Student: The target is large ribosomal subunit protein bL25 from Desulfovibrionaceae: MSQTQSLAVKTRAGLGKGACRKLRADDMVPGVYYDAKGVNVPVMVEHLPLQKLYSKIASSHVFDLQIEGETKPALVWKVEHHPTKPRITHVDFYGVDLTKEIQVRVPVEVVGKSKGQVKGGQLEIHREFIEVLCLPLVIPDKIVLDITNVDINESILIADVVLPEGVKAVYDNNYAVIGVLASAAEAAGEGA

The starting design is a 64-residue minibinder: SINNDKDAFVYYGIFFDAYERAEAEVLAEAKEQGIEPSEETYDYIMDRAYEEHDIEWREYLRRR

Modelled complex:
Amino acid sequence: MSQTQSLAVKTRAGLGKGACRKLRADDMVPGVYYDAKGVNVPVMVEHLPLQKLYSKIASSHVFDLQIEGETKPALVWKVEHHPTKPRITHVDFYGVDLTKEIQVRVPVEVVGKSKGQVKGGQLEIHREFIEVLCLPLVIPDKIVLDITNVDINESILIADVVLPEGVKAVYDNNYAVIGVLASAAEAAGEGA
Amino acid sequence: SINNDKDAFVYYGIFFDAYERAEAEVLAEAKEQGIEPSEETYDYIMDRAYEEHDIEWREYLRRR
Repeated sequence: MSQTQSLAVKTRAGLGKGACRKLRADDMVPGVYYDAKGVNVPVMVEHLPLQKLYSKIASSHVFDLQIEGETKPALVWKVEHHPTKPRITHVDFYGVDLTKEIQVRVPVEVVGKSKGQVKGGQLEIHREFIEVLCLPLVIPDKIVLDITNVDINESILIADVVLPEGVKAVYDNNYAVIGVLASAAEAAGEGA
Repeated sequence: SINNDKDAFVYYGIFFDAYERAEAEVLAEAKEQGIEPSEETYDYIMDRAYEEHDIEWREYLRRR
């Protein structure tokens, strides 16, 4: 099983060479490749391979970008979405230095049914992502929060989130990631 | 738009799964019949993928 996803993109010069394959202009997604060293290269990529990659990796997972005959470790840094179709309309790729820590957003996945929800409380997801600092190859796909013990009017705060080895949360204040609030029925003194 | 929503991975995952199912079925049938896939074949695969995606995505949202 291959561990590393790969995606080929074309630069302006490469587009001139690829025209003979009946590729329609609407099959290509415009984008850019850039890095911390000030490199900035406009690219075009076929939408199906791009969307296949995106569906298989978290937006923070390093993959091999094939550009101008070279392979570069990169992240899908930003995507723009078509308003009504499953189509990416623009993509940013960020070239990474595998030896240096990077700050990235990692999605949160909630598991379990909280004590508060069993009592009729409403789960509130305050943050869908957590900013982390880590080496690119250890960026987690997701941060799993087990909410089983969260009761009504309780929260999981960012300082209390358990993270994988080598991963640190980045925050200015101890914000709540999720919480459970009393429902409207509970607030009204519930019948029942 | 679903920009930067954690559901974005589900959204594109549903599309890709629908595309792979449609592609596998259509190309297997073409091979059985000795037909070479054409541009119209891939347009049909794409149309099926969009239709199946729309149905499954709406179902996902309804169940969230």

Where do they meet?

Tutor: The site spans the target's helical stretch from His47 to Ile57, loops around Arg24, Ala58 and Pro86, and strand residues His81, Pro107 and Phe129. Two binder helices face it. Every structure and binding effect here is computed rather than measured.

Student: The start is our incumbent, the best design so far. What does p.Tyr12Asn/p.His53Val do? Tyr12, in the binder's first helix, contacts target Gln51, Tyr54, Pro86, Arg87 and Ile88 and hydrogen-bonds to His81. His53, in its second helix, touches target Pro86.

Tutor: Predicted affinity is far lower, and no reliable pose emerges. Both mutations remove rings that lie against the target, so either could be responsible.

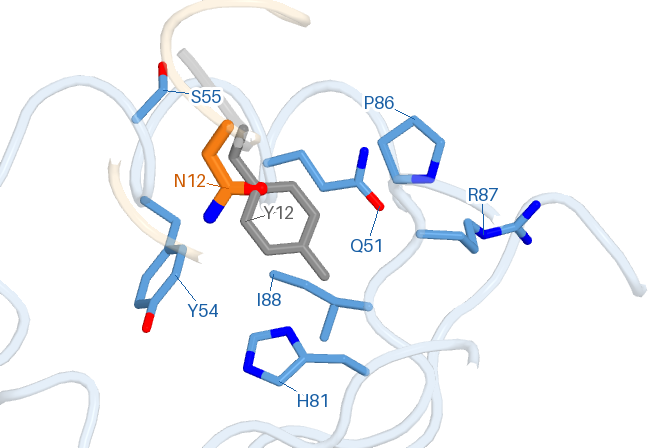
Mutation p.Tyr12Asn on the earlier pose, with the old side chain gray, the new one orange, and target residues, including Tyr54 and His81, blue. Only one of the repeated predictions is pictured each time, with dashes for its possible hydrogen bonds; a bond that most other predictions lack is treated as absent in the text.

Student: And p.Asp5Met? Asp5, in the first helix, has no steady partner.

Tutor: Predicted binding is about the same, so the incumbent stays. Met5 reaches target Pro107 and Phe129, but that added contact brings no clear benefit.

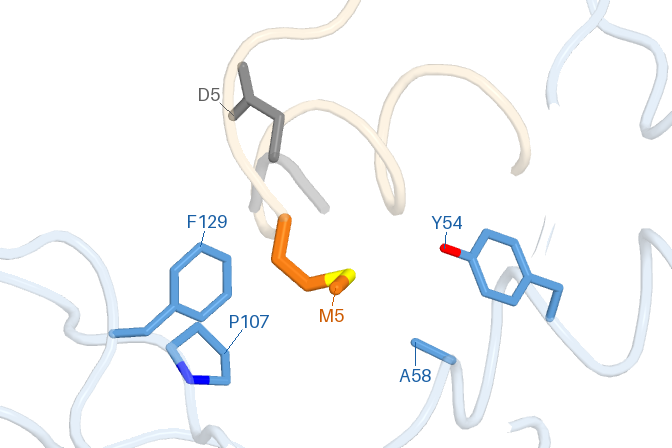
Mutation p.Asp5Met near target Pro107 and Phe129, with the old binder laid onto the new pose.

Student: What about p.Asp5Gln/p.Phe15Leu? Phe15, also in the first helix, rests against target Leu48 and Pro86.

Tutor: It underperforms badly in silico and cannot be placed with confidence. Leucine may fill that hydrophobic space less well than a ring, though its effect is not isolated.

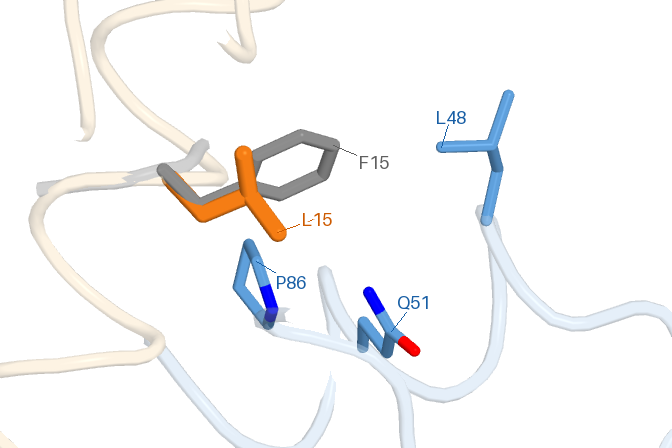
Mutation p.Phe15Leu on the earlier pose, beside target Leu48 and Pro86.

Student: Suppose p.His53Thr alone changes the residue touching target Pro86.

Tutor: The modelled interaction gets much weaker, with no dependable pose. Threonine is probably too short to replace the ring against proline, and its branching suits helices poorly.

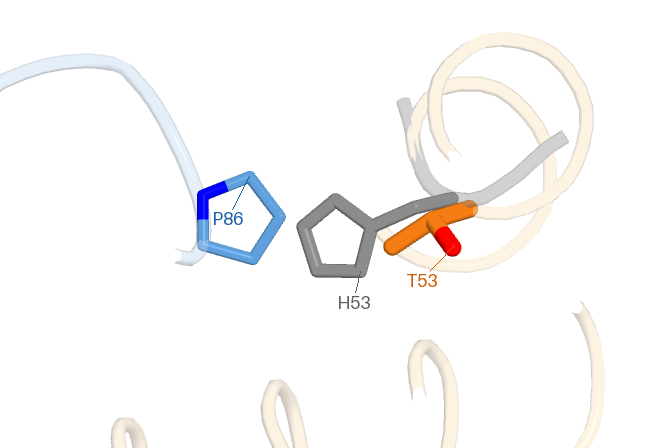
Mutation p.His53Thr on the earlier pose, beside target Pro86.

Student: How does p.Tyr12Glu/p.Tyr50Phe fare? Tyr12 has its broad contacts, while Tyr50, in the second helix, lies on target Lys85 and Pro86.

Tutor: It is predicted to diminish binding sharply, leaving the placement uncertain. Burying a charge at binder position 12 could be costly, although Tyr50 also loses its hydroxyl.

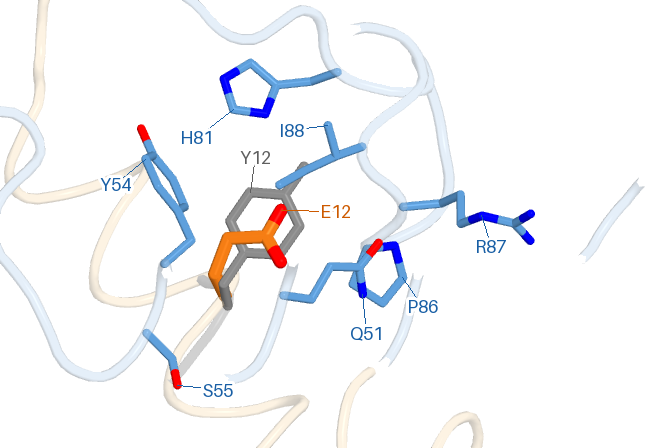
Mutation p.Tyr12Glu on the earlier pose, among target Tyr54, His81 and Ile88.

Student: And p.Asn3Asp/p.Phe16Trp? Asn3, in the opening loop, has no stable contact, and first-helix Phe16 leans on target Lys52.

Tutor: Predicted affinity hardly moves, so neither is kept. Asp3 grazes target Glu128 and Trp16 adds target Leu48, but binder Asp43 loses its salt bridge to target Arg24. These changes may cancel.

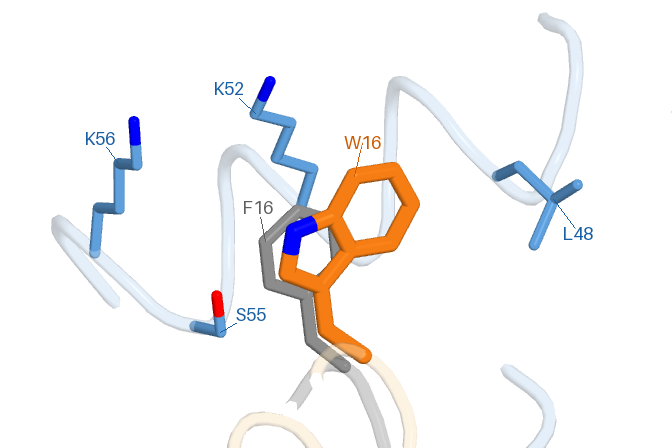
Mutation p.Phe16Trp beside target Leu48 and Lys52.

Student: What of p.Asn4Glu/p.Tyr12Phe? Loop residue Asn4 brushes target Arg105 and Phe129, and Tyr12 hydrogen-bonds to target His81.

Tutor: The pair underperforms in silico, without a convincing pose. Phenylalanine keeps the ring but lacks the hydroxyl, which suggests the hydrogen bond matters, though Glu4 may contribute.

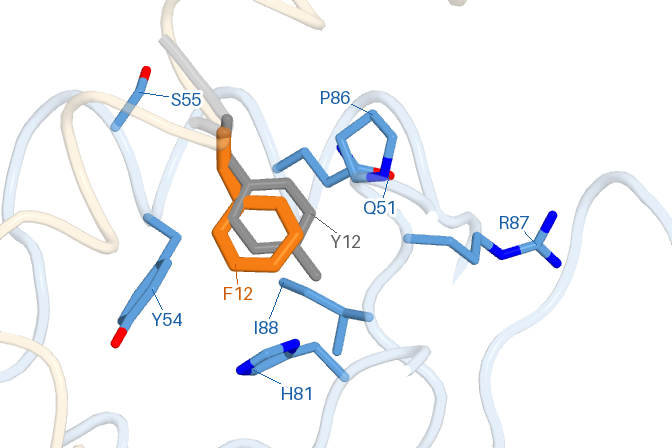
Mutation p.Tyr12Phe among target Tyr54, His81 and Pro86.

Student: In the first helix, Lys6 has no regular partner, and Tyr11 covers target Lys85 and Pro86. What happens with p.Lys6Ile/p.Tyr11Leu?

Tutor: Predicted affinity is lower, and the pose is unresolved. Leucine may cover that target loop less well than tyrosine, but this trial cannot separate the mutations.

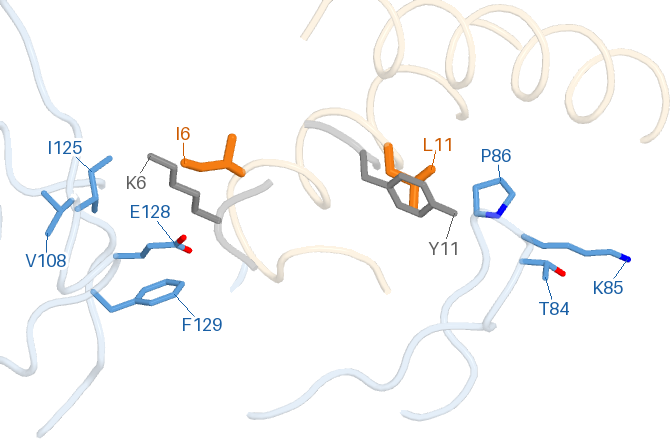
Mutations p.Lys6Ile/p.Tyr11Leu with target Lys85, Pro86 and Phe129.

Student: And p.Asn3Gln/p.Lys6Leu, where neither original residue holds a contact?

Tutor: The modelled interaction is essentially unchanged, and the start remains the incumbent. Gln3 skims target Glu128, and Leu6 meets target Pro107 and Glu109, apparently adding little.

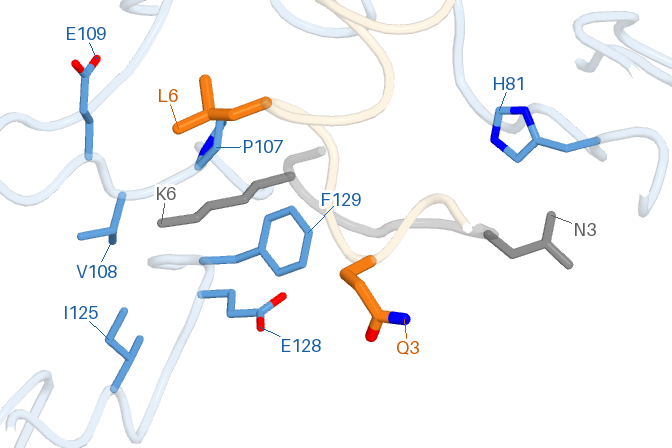
Mutations p.Asn3Gln/p.Lys6Leu with target Pro107, Glu109 and Glu128.

Student: What does p.Phe9Ser do? Phe9, in the first helix, sits against target Tyr54 and Ala58.

Tutor: It is predicted to boost binding and becomes the incumbent. Ser9 touches target Ser55 and hydrogen-bonds to its backbone. Binder Asp5 now hydrogen-bonds to target Tyr54 and contacts Phe129. The bulky ring may have kept the helix from settling.

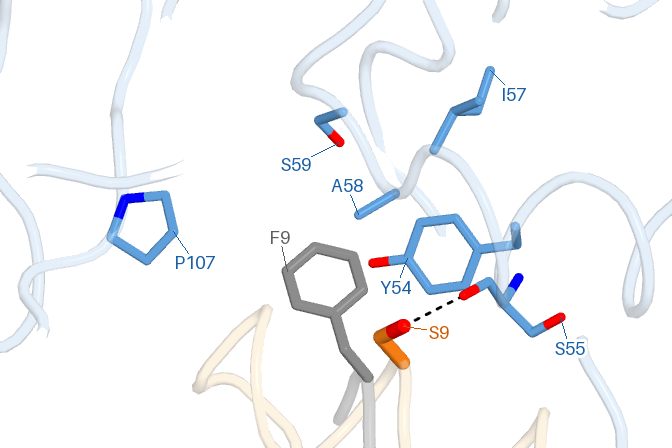
Mutation p.Phe9Ser near target Tyr54, Ser55 and Ala58.

Student: From there, what about p.Asp5Met/p.Ser9Met, which replaces both of those hydrogen-bonding side chains?

Tutor: Predicted affinity is higher, and both mutations carry forward. Met5 contacts target Ala58 and Pro107, while Met9 lies along target Ser55, Lys56, Ile57 and Ala58. Flexible methionine may follow this surface better than a rigid ring. Met5 alone made little difference earlier, but that was beside Phe9, so the credit stays with the pair.

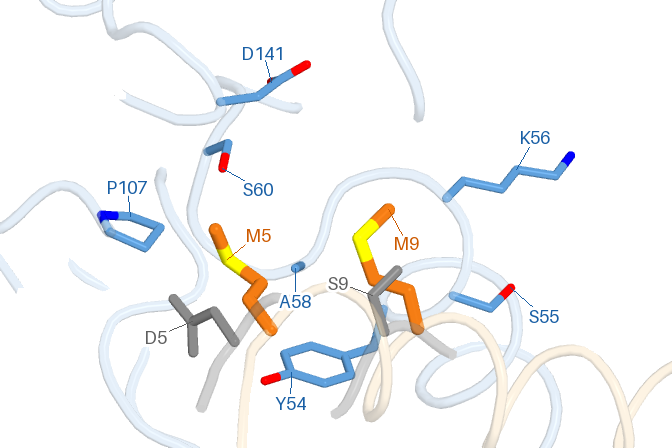
Mutations p.Asp5Met/p.Ser9Met with target Ser55, Lys56, Ala58 and Pro107.

Student: And p.Met5Pro/p.Phe16Asp? Met5 touches target Ala58 and Pro107, and Phe16 still leans on target Lys52.

Tutor: This outperforms the incumbent by a wide margin in silico and replaces it. Pro5 nestles against target Pro107 and Phe129. Binder Asp16 and Glu20 both form salt bridges with target Lys52, and binder Glu39 and Met46 gain contact with target Arg24. An acid plausibly suits that lysine better than a ring does, and proline is often tolerated near a helix's start. Neither mutation's share is isolated.

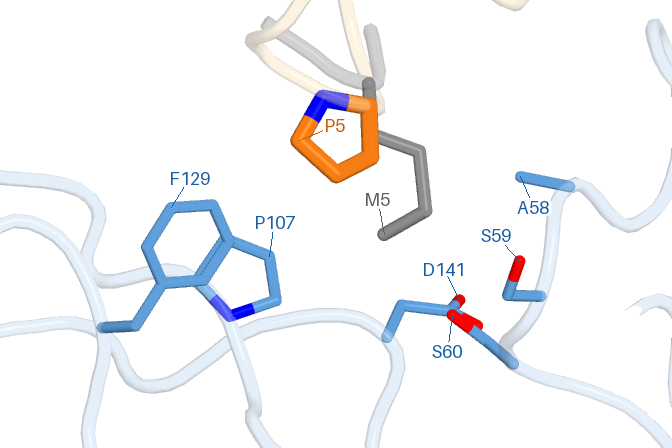
Mutation p.Met5Pro near target Pro107 and Phe129.

Student: What follows from p.Met9Val/p.Tyr11Leu? Met9 now touches target Ser55, Lys56 and Ala58. Tyr11 rests on target Pro86 and hydrogen-bonds to the Lys85 backbone.

Tutor: The modelled interaction gets far weaker, so both are dropped. Val9 reaches only target Ser55, and Leu11 keeps target Pro86 but loses the hydrogen bond. Binder Met46 shifts from target Arg24 and Ala25 to Leu48, and binder Glu39 stops packing against Arg24. The shorter side chains may reseat the whole binder.

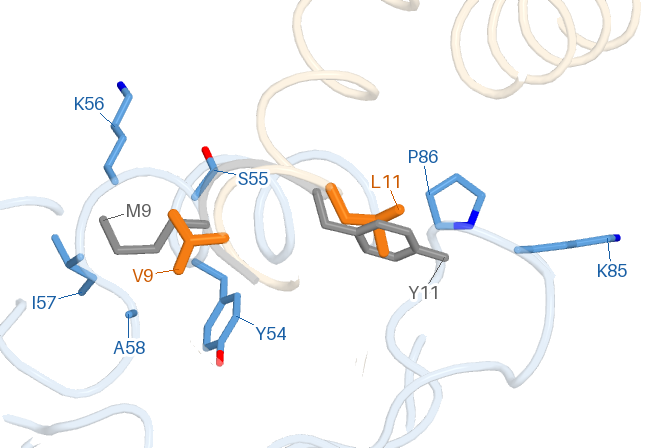
Mutations p.Met9Val/p.Tyr11Leu with target Ser55, Lys85 and Pro86.

Student: How about p.Ile2Phe/p.Lys6Glu? Loop residue Ile2 touches target His81, and Lys6 has no lasting contact.

Tutor: Predicted affinity is lower, and the incumbent holds. Phe2 keeps that contact, but Glu6 sits close to target Glu109, and binder Met46 loses target Arg24 and Ala25. Repulsion between the acids is a plausible cause, though Phe2 cannot be excluded.

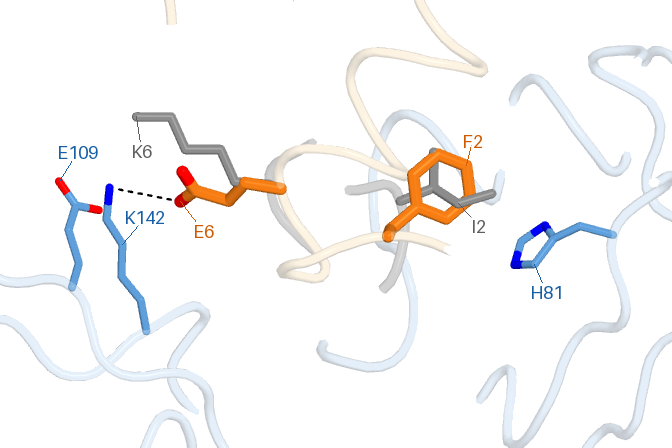
Mutations p.Ile2Phe/p.Lys6Glu with target His81 and Glu109.

Student: And p.Met9Gly, removing the side chain that lies on target Ser55, Lys56 and Ala58?

Tutor: It is predicted to diminish binding and is not kept. Gly9 only grazes target Ser55. Lost packing and glycine's tendency to loosen helices are both likely reasons.

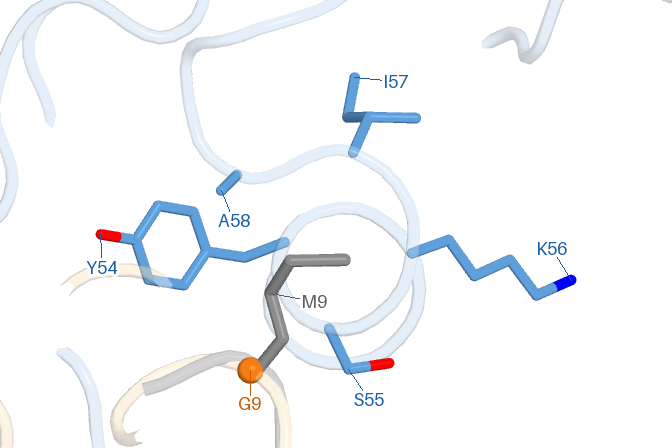
Mutation p.Met9Gly beside target Ser55, Lys56 and Ala58.

Student: What about p.Tyr12Ala/p.Glu39Asp? Tyr12 retains its contacts around target His81, and second-helix Glu39 forms a salt bridge with target Arg24.

Tutor: It underperforms severely in silico, with no trustworthy pose. Alanine probably leaves a gap, and the shorter acid may reach the arginine less easily. Every trial replacing Tyr12 lowers predicted affinity, though always alongside another mutation.

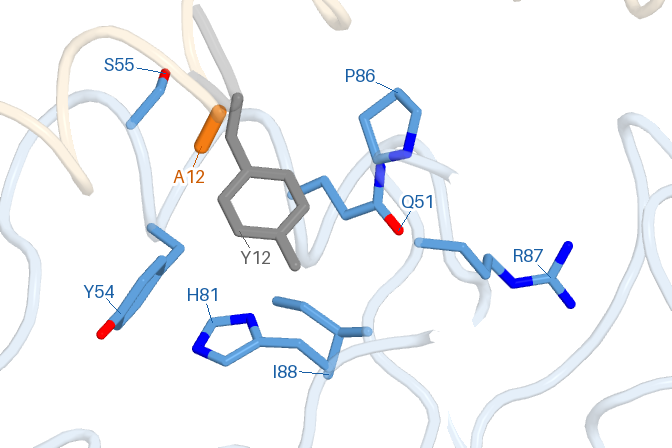
Mutation p.Tyr12Ala on the earlier pose, among target Tyr54, His81 and Pro86.

Student: Which design ranks highest overall?

Tutor: The incumbent carrying p.Asp5Pro/p.Phe9Met/p.Phe16Asp, whose predicted affinity is far higher than the start's and whose modelled interface is confident: SINNPKDAMVYYGIFDDAYERAEAEVLAEAKEQGIEPSEETYDYIMDRAYEEHDIEWREYLRRR

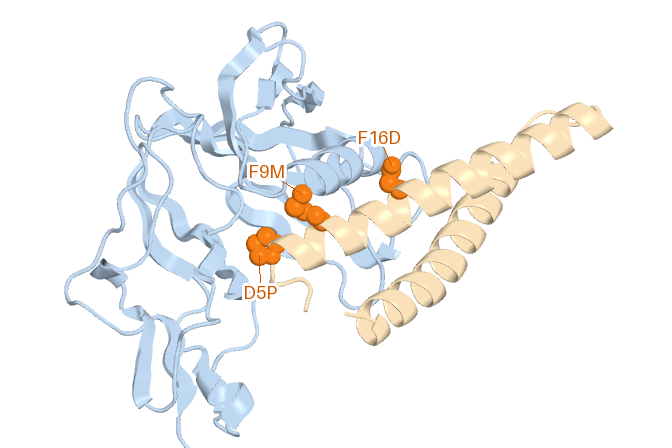
The whole complex, with the target pale blue, the binder pale orange, and side chains that differ from the start as orange spheres.

Student: So what does this target want from a binder?

Tutor: The predictions favor rings gathered around target Pro86: binder Tyr11, Tyr12, Phe15, Tyr50 and His53, with Tyr12 also hydrogen-bonding to target His81. Of these, only His53 is tested alone. They also favor a long, flexible side chain at binder position 9, and Pro5 together with Asp16. Acids meet the target's basic residues, with binder Asp16 and Glu20 at Lys52, and binder Glu39 and Asp43 at Arg24.

They argue against trimming those rings, against phenylalanine or glycine at binder position 9 and, more tentatively, against an acid at binder position 6, beside target Glu109.